Tuning a helical minibinder against a thioredoxin family protein

The target is a thioredoxin family protein from Actinomycetota: MTEAGRPVRVEILARKDCQCRGMARIVVERVIDELDVSADVKVVEITNQAQAKKRGFLGSPSVRVNGLDVEPGTNGSREVTLGDRVYRSERGLQGWPDSRWIRAALVVAQTASSEGDGDGGSSARSSSTSP

The starting design is a 78-residue minibinder: SVKGVRRILRLAQDDFRSGVKNAKTGEQALRQLSMFENELLRVYATAPEETKASVMEVIAEFERIAAAKVAADLASRQ

In silico complex, binder last:
């Protein structure tokens, strides 16, 4: 049973012809299900350089949780590109983010939602339920 | 959750079938198989018991599809 609150926003940014978009989506959905996180997953199609620049697109596919790329250290300024993105994982190179980064990002996002929502909506009990 | 696992299996079936159909070599098909098996086995590990057989059935389907692609590719190279 999930409490009322804002779902975590998950964006999968990819070119239309991206060969690894599907795997990125599957990994995201698996981690969401394992964590039982309330999340909205959206696939965002990037079609040209102008969109890539506007979105700060780091290559296809990218995964963002509440607007932040899940790969550690990407706020250290990587170049915008329409190209394929290569991720280093324990098992070598792959075309989608490590599931552990996605997991960490979702846990952080869930914790932030709980802190923001946890105090604001509690009302005094005025119910007719028997004590 | 049952709903979550079923959603994942549908997504995987659609994407794997398309990916292997479009694969140009048996090596590409084997990469697709490895990627999907790894993720589906992770799904299996935490899946509700009633969905575990379905996960294994999908893995077996993917193995058959990839094997057929590899065999076709090998035949075309000789």
């Amino acid at each position: 049973m999930t409490e009322a609150g804002r779902p975590v926003r998950v964006e999968i940014l990819a070119r239309k012809d991206c060969q690894c978009r599907g795997m990125a989506r599957i990994v995201v959905e698996r981690v969401i299900d394992e964590l039982d996180v309330s999340a909205d997953v959206k696939v965002v199609e990037i079609t040209n350089q102008a969109q890539a620049k506007k979105r700060g697109f780091l290559g296809s596919p990218s995964v963002r949780v509440n607007g932040l790329d899940v790969e550690p250290g990407t706020n250290g300024s990587r170049e915008v590109t329409l190209g394929d993105r290569v991720y280093r994982s324990e098992r070598g190179l792959q075309g989608w983010p490590d599931s552990r980064w996605i997991r960490a990002a979702l846990v952080v996002a869930q914790t932030a939602s709980s802190e923001g929502d946890g105090d604001g909506g509690s009302s005094a009990r005025s119910s007719s339920t028997s004590p | 959750s049952v709903k979550g696992v079923r959603r994942i299996l549908r997504l995987a079936q659609d994407d794997f079938r398309s990916g292997v159909k479009n694969a140009k070599t048996g090596e590409q098909a084997l990469r697709q198989l490895s990627m999907f098996e790894n993720e589906l086995l992770r799904v299996y590990a935490t899946a509700p018991e009633e969905t575990k057989a379905s996960v294994m059935e999908v893995i077996a389907e993917f193995e058959r599809i990839a094997a057929a692609k590899v065999a076709a590719d090998l035949a075309s190279r000789q």

The site centres on a helical stretch of the target, where G22 and the nonpolar M23, I26 and V27 lie beside the charged R25, E29, R30 and D33. Target loops add Q19 and W96. The binder meets this surface mainly with its first two helices.

Structures and outcomes here are all computed, with each effect judged from a predicted interface and nothing measured in a lab. Each variant is built on and compared with the reference, meaning the best design so far, beginning with the starting sequence. Mutations always refer to the binder.

1. Could L11R weaken the interaction with the target? L11, in helix 1, lightly brushes target R25, I26 and E29. Prediction: yes, it likely weakens it, and the reference stays. The variant has no reliable placement on the target. Arginine could in principle pair with E29, but repulsion from R25 or the loss of a nonpolar side chain may outweigh that.

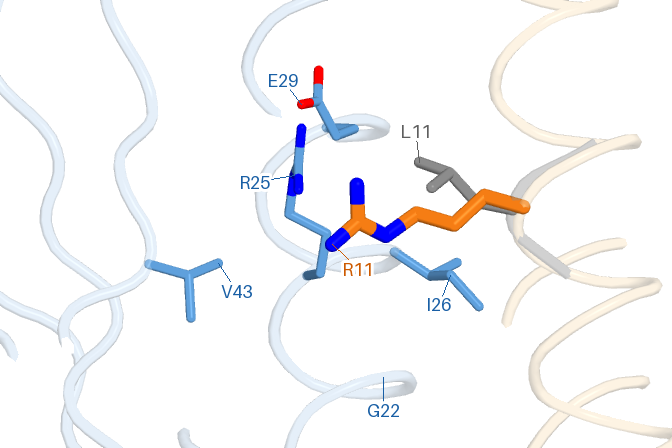
L11R overlaid on the reference pose near target R25, I26 and E29, with the old side chain gray, the new one orange and target residues blue. Dashes in these pictures mark polar contacts in a single prediction; the text goes by what most predictions agree on, which may be fewer bonds.

2. What's the verdict on V5K, R7Q and I8F together? In helix 1, V5 grazes target D33, R7 forms a salt bridge with E29 while lying near R25, and I8 rests against E29 and R30. Prediction: unfavourable, with much weaker binding, so the set is dropped. The complex becomes uncertain. Losing the salt bridge or crowding position 8 could be responsible, but the effects cannot be separated.

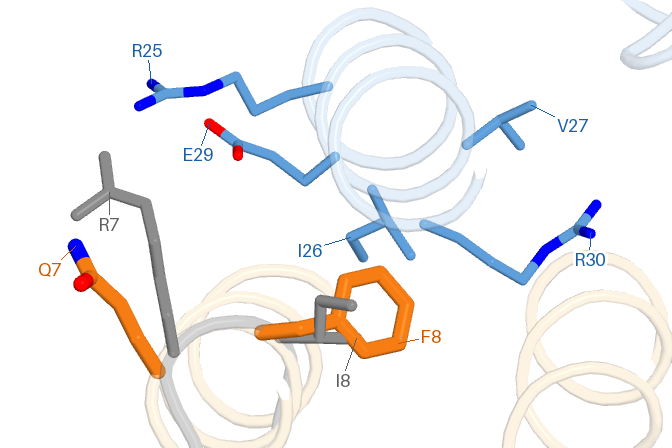
I8F and R7Q overlaid on the reference pose, beside target R25, E29 and R30.

3. Does the binder bind the target better with L11A, A12K and D15G? Along helix 1, L11 skims target R25, I26 and E29, A12 just reaches I26, and D15 lies against G22. Prediction: no, far worse, and none is kept. No dependable pose emerges. Positions 11 and 15 lose bulk, position 12 gains it, and glycine tends to loosen helices, so several causes are plausible.

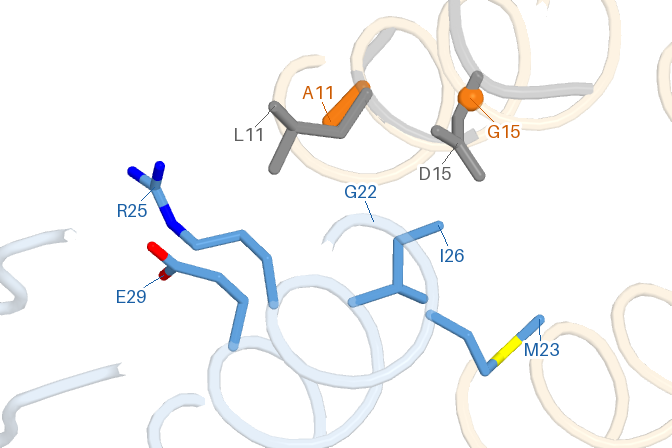
L11A and D15G overlaid on the reference pose, with target G22, R25, I26 and E29.

4. Could R64E weaken the interaction? R64 sits in helix 3 and has no lasting contact with the target. Prediction: unlikely; it should strengthen it, and R64E joins the reference. The glutamate makes no lasting contact either, so contacts do not explain the gain. An effect on overall charge or on the binder's own fold is possible.

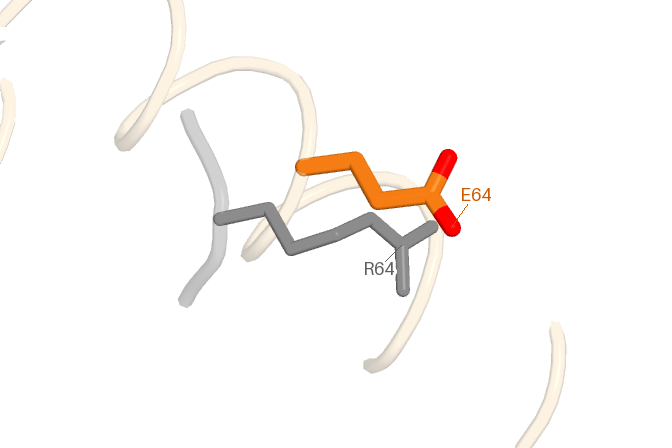
R64E, with no target residue close enough to be drawn.

5. What's the verdict on L11P? In the new reference, L11 leans on target R25 and E29. Prediction: unfavourable, with far weaker binding, so leucine stays. The binder's placement is unresolved. Proline lacks the backbone hydrogen that a helix needs for hydrogen bonding, so it probably distorts helix 1 as well as removing leucine's contacts.

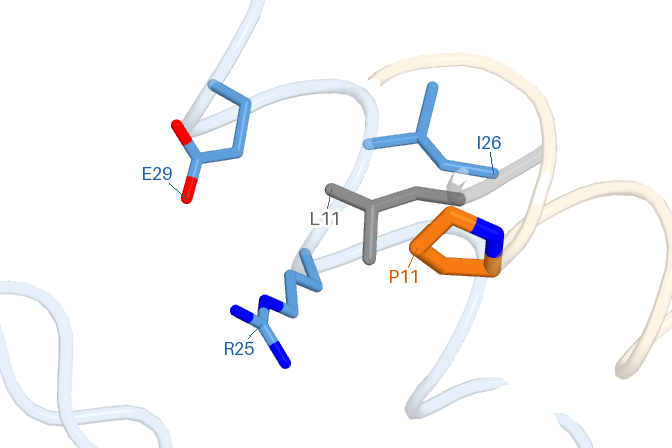
L11P overlaid on the reference pose, near target R25, I26 and E29.

6. Does the binder bind better with E39D? E39, in helix 2, lies against target M23 and V27 and forms a salt bridge with R30. Prediction: no, much worse, and glutamate remains. The new contacts cannot be read with confidence. Aspartate keeps the charge but is one carbon shorter, which suggests that reach matters here.

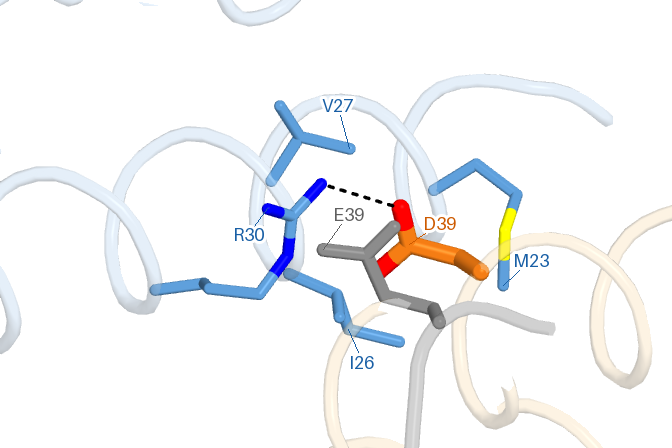
E39D with target M23, I26, V27 and R30.

7. Could A12Y weaken the interaction? A12, in helix 1, makes only glancing contact with target I26. Prediction: yes, it likely weakens it greatly, so alanine is retained. No trustworthy arrangement of the complex appears. An aromatic ring might seem a good partner for isoleucine, but there may be room for only a small side chain.

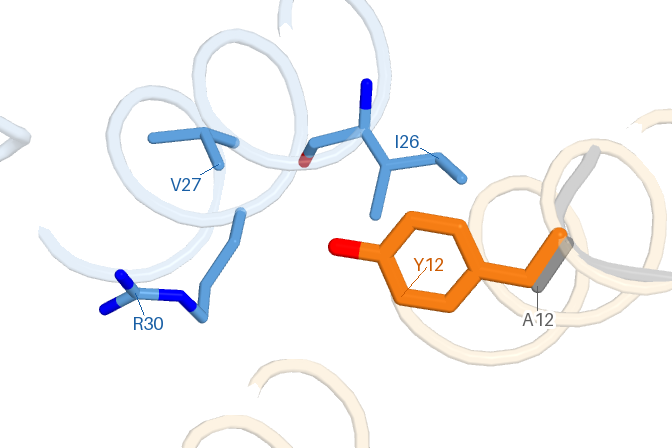
A12Y overlaid on the reference pose, beside target I26, V27 and R30.

8. What's the verdict on I8R? I8 nestles against target E29 and R30. Prediction: unfavourable, with much weaker binding, and the reference holds. The variant finds no convincing pose. Isoleucine probably fits against the carbon stems of these charged residues, whereas arginine changes the shape and brings positive charge close to R30.

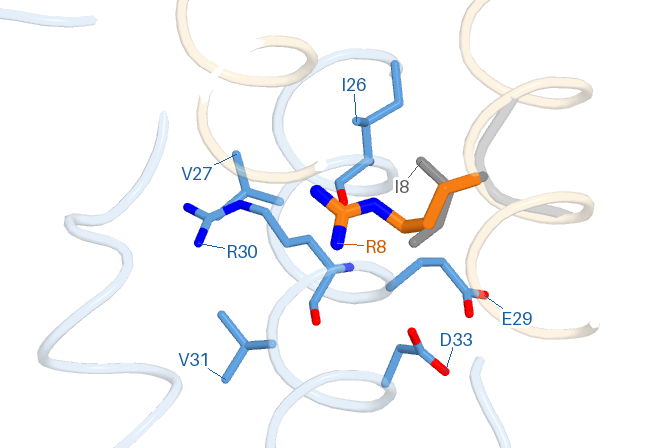
I8R overlaid on the reference pose, among target I26, E29, R30 and D33.

9. Does the binder bind better with I8L? This swaps the isoleucine resting on target E29 and R30 for its isomer. Prediction: no, far worse, so I8 stays. Again the pose is uncertain. Leucine is similarly nonpolar and the same size, so the position seems to depend on isoleucine's shape, with its branch next to the backbone.

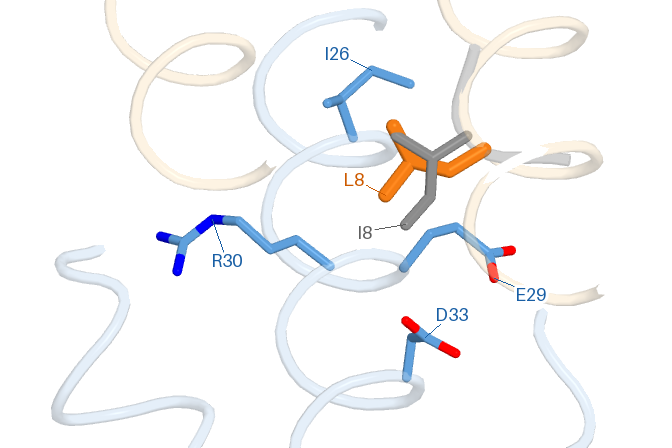
I8L with target I26, E29, R30 and D33.

10. Could S1I, V5K and V43D together weaken the interaction? S1, at the binder's tip, hydrogen bonds to target D33 through backbone and side chain. V5 grazes D33, and V43 in helix 2 rests on R30. Prediction: yes, they likely weaken it severely, and all are discarded. No reliable complex results. Any attraction between the new aspartate and R30 apparently fails to offset the other effects, though no single mutation can be blamed.

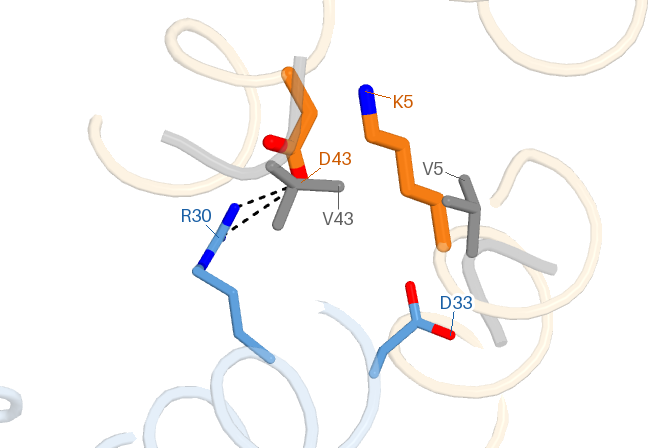
V43D and V5K with target R30 and D33.

11. What's the verdict on M35I? M35, in helix 2, sits against target M23 and W96. Prediction: favourable, as binding improves, and M35I enters the reference. I35 touches the same residues, while binder L11 loses its contact with target E29. The stiffer isoleucine may suit this nonpolar patch, but the contacts alone do not explain the gain.

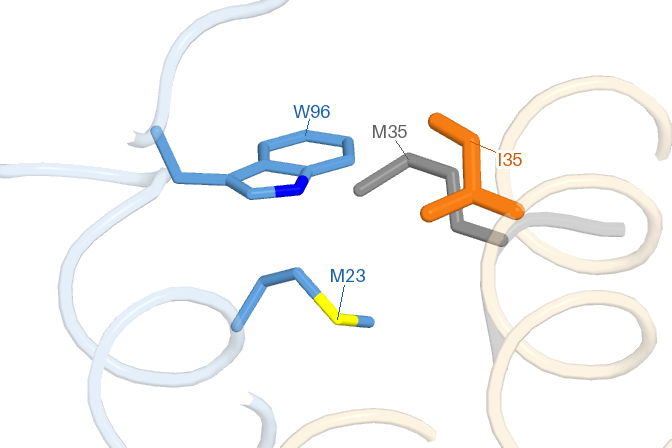
M35I beside target M23 and W96.

12. Does the binder bind better with L11D? L11 now rests on target R25. Prediction: no, much worse, and the mutation is dropped. The binder cannot be placed reliably, despite the chance of a salt bridge to R25. With arginine and proline also faring poorly, this position seems to prefer a nonpolar residue that forms helices readily.

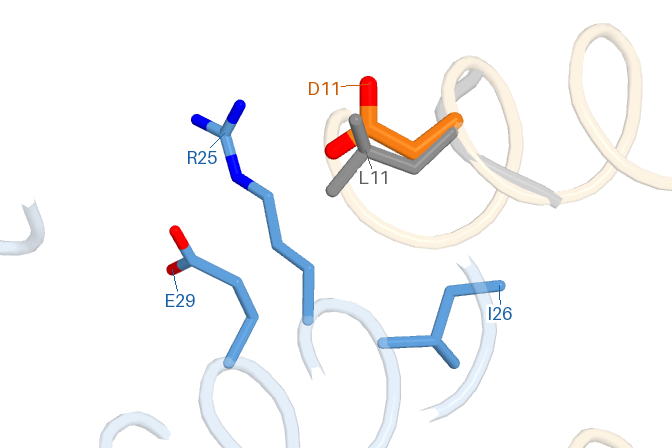
L11D overlaid on the reference pose, near target R25, I26 and E29.

13. Could E39Q weaken the interaction? E39 lies across target M23, V27 and R30 and pairs with the charge of R30. Prediction: yes, it likely weakens it greatly, so E39 stays. Q39 still meets M23 and V27, but its link to R30 is reduced to a hydrogen bond. Taken with E39D, this suggests that both length and negative charge are needed.

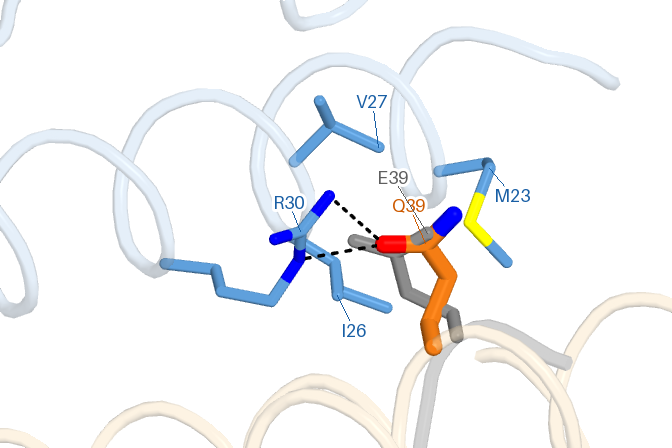
E39Q with target M23, I26, V27 and R30.

14. What's the verdict on S1Y, I35L and E39L? S1 hydrogen bonds to target D33, I35 contacts M23 and W96, and E39 touches M23 and V27 while bridging to R30. Prediction: unfavourable, with far weaker binding, and the reference is unchanged. The pose is too doubtful to interpret. Losing the charge at position 39 is a plausible cause given E39Q, although the other mutations may contribute.

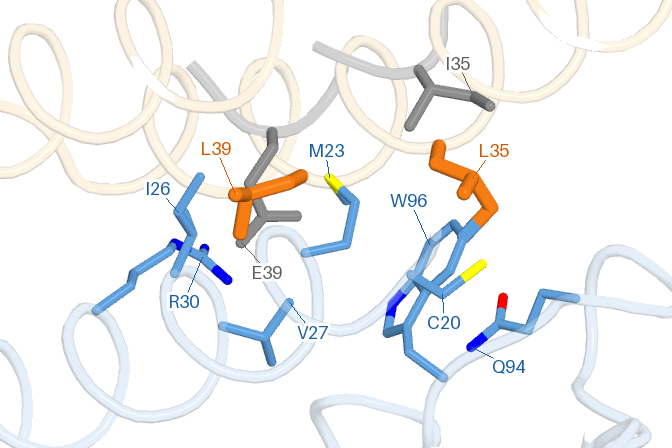
E39L and I35L with target M23, V27, R30 and W96.

15. Does the binder bind better with I8L now that it carries M35I? I8 still sits against target E29 and R30. Prediction: no, again far worse, and isoleucine remains. There is still no dependable placement. The same result in a second background supports the idea that side-chain shape matters here.

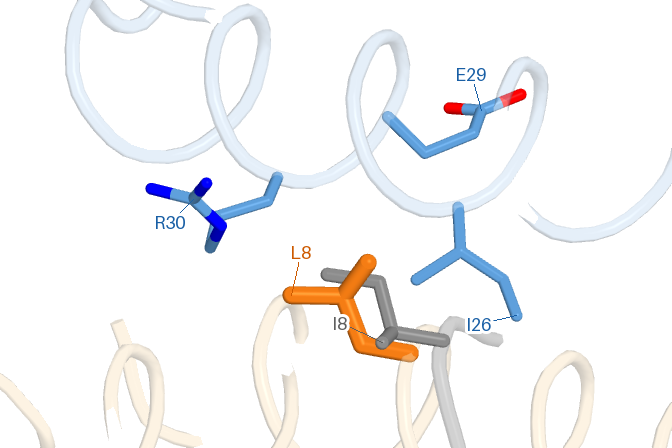
I8L beside target I26, E29 and R30.

16. Could F36H weaken the interaction? F36, in helix 2, presses against target M23. Prediction: unlikely; it should strengthen it, and F36H is carried forward. H36 keeps the M23 contact, while binder L11 regains target E29 and binder D15 reaches target I26. The smaller, more polar ring may let helix 1 settle closer to the target.

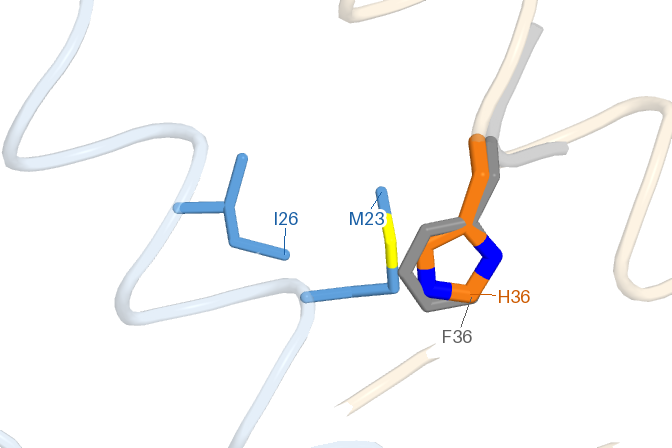
F36H with target M23 and I26.

17. What's the verdict on G19L, I35M and E37K? G19 in helix 1 and E37 in helix 2 have no persistent target contact, while I35 touches M23 and W96. Prediction: favourable, with improved binding, and this variant becomes the reference. Binder L19 now meets target Q19, the restored M35 keeps the same partners, and K37 makes no lasting contact. Elsewhere, binder E39 adds packing against R30 and D15 loses I26. Leucine may help by extending the interface, but its effect is not isolated.

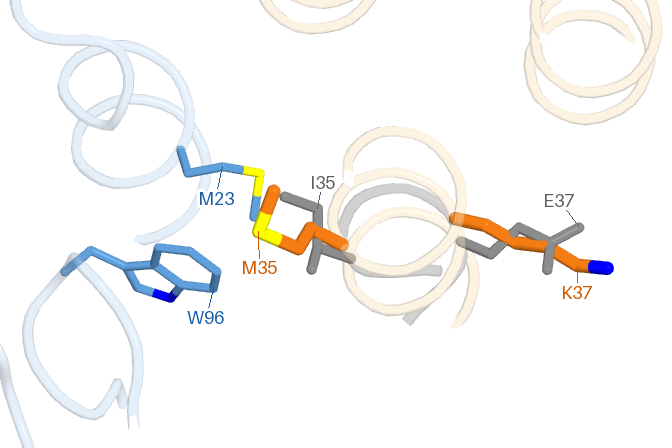
I35M and E37K, shown with target M23 and W96.

18. Does the binder bind better with R77K? R77, near the end of helix 3, does not consistently touch the target. Prediction: no, about the same, so the reference keeps arginine. K77 has no stable contact either, and preserving the charge outside the interface probably changes little.

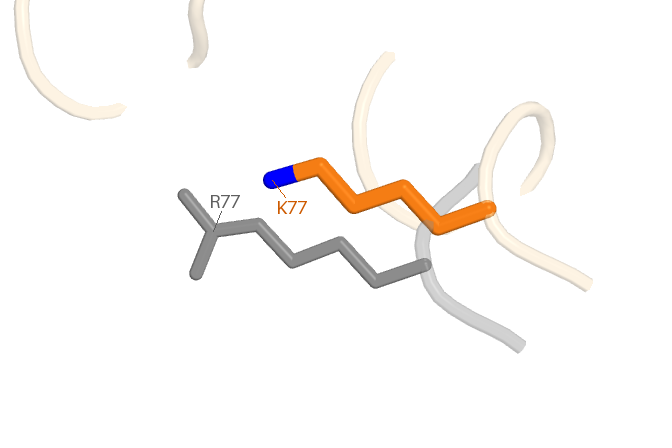
R77K, with no target residue near enough to be shown.

19. Could R10K weaken the interaction? R10 lies in helix 1 but has no regular partner on the target. Prediction: unlikely; it should stay similar, and the mutation is not adopted. K10 also lacks a partner, suggesting that this position points away from the binding face.

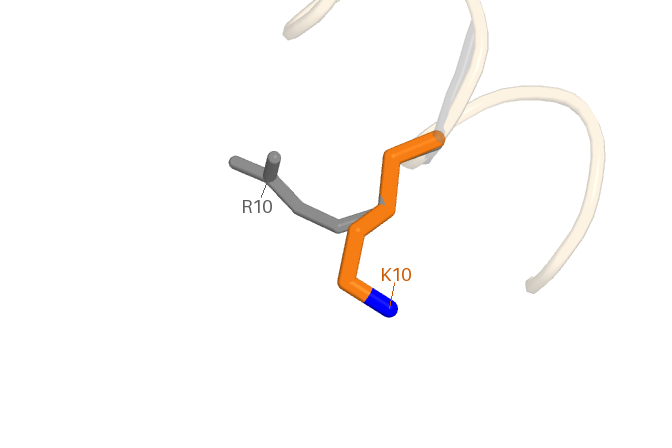
R10K, with no target residue within drawing range.

The best design overall is variant 17: SVKGVRRILRLAQDDFRSLVKNAKTGEQALRQLSMHKNELLRVYATAPEETKASVMEVIAEFEEIAAAKVAADLASRQ

It differs from the start by G19L, F36H, E37K and R64E, with position 35 back at methionine. Its modelled interface is confident, and it is predicted to bind far better than the starting design.

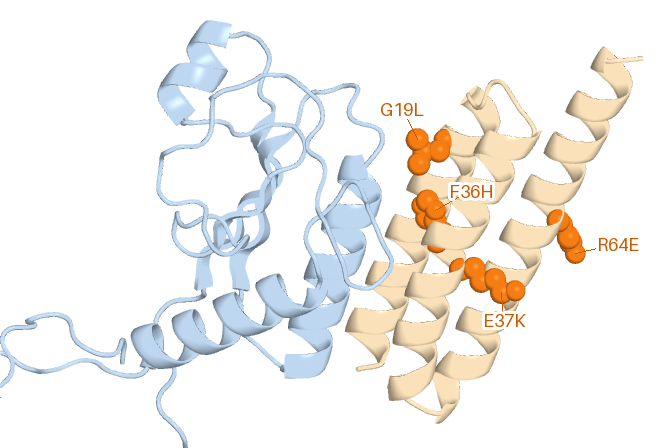
The whole final complex, with the target pale blue, the binder pale orange and side chains that differ from the start as orange spheres.

So what does this target want from a binder? On helix 2, the predictions favour glutamate at 39, long enough to lie across target M23, I26 and V27 and charged to pair with R30. They favour histidine over phenylalanine at 36, against M23, and a nonpolar methionine or isoleucine at 35, against M23 and W96. Binder R42 and V43 also rest on R30.

On helix 1, the predictions favour isoleucine at 8 against target E29 and R30, leucine at 11 against R25 and E29, and a small alanine at 12. The best design also pairs binder S1 with target D33, R7 with E29, D15 with G22 and L19 with Q19, though these positions change only in combinations, so their separate worth is unknown. Away from the interface, glutamate is favoured over arginine at 64.

The changes to avoid, by these predictions, are shortening or neutralising E39, reshaping I8 even to leucine, putting a charge or proline at 11, and adding a bulky ring at 12.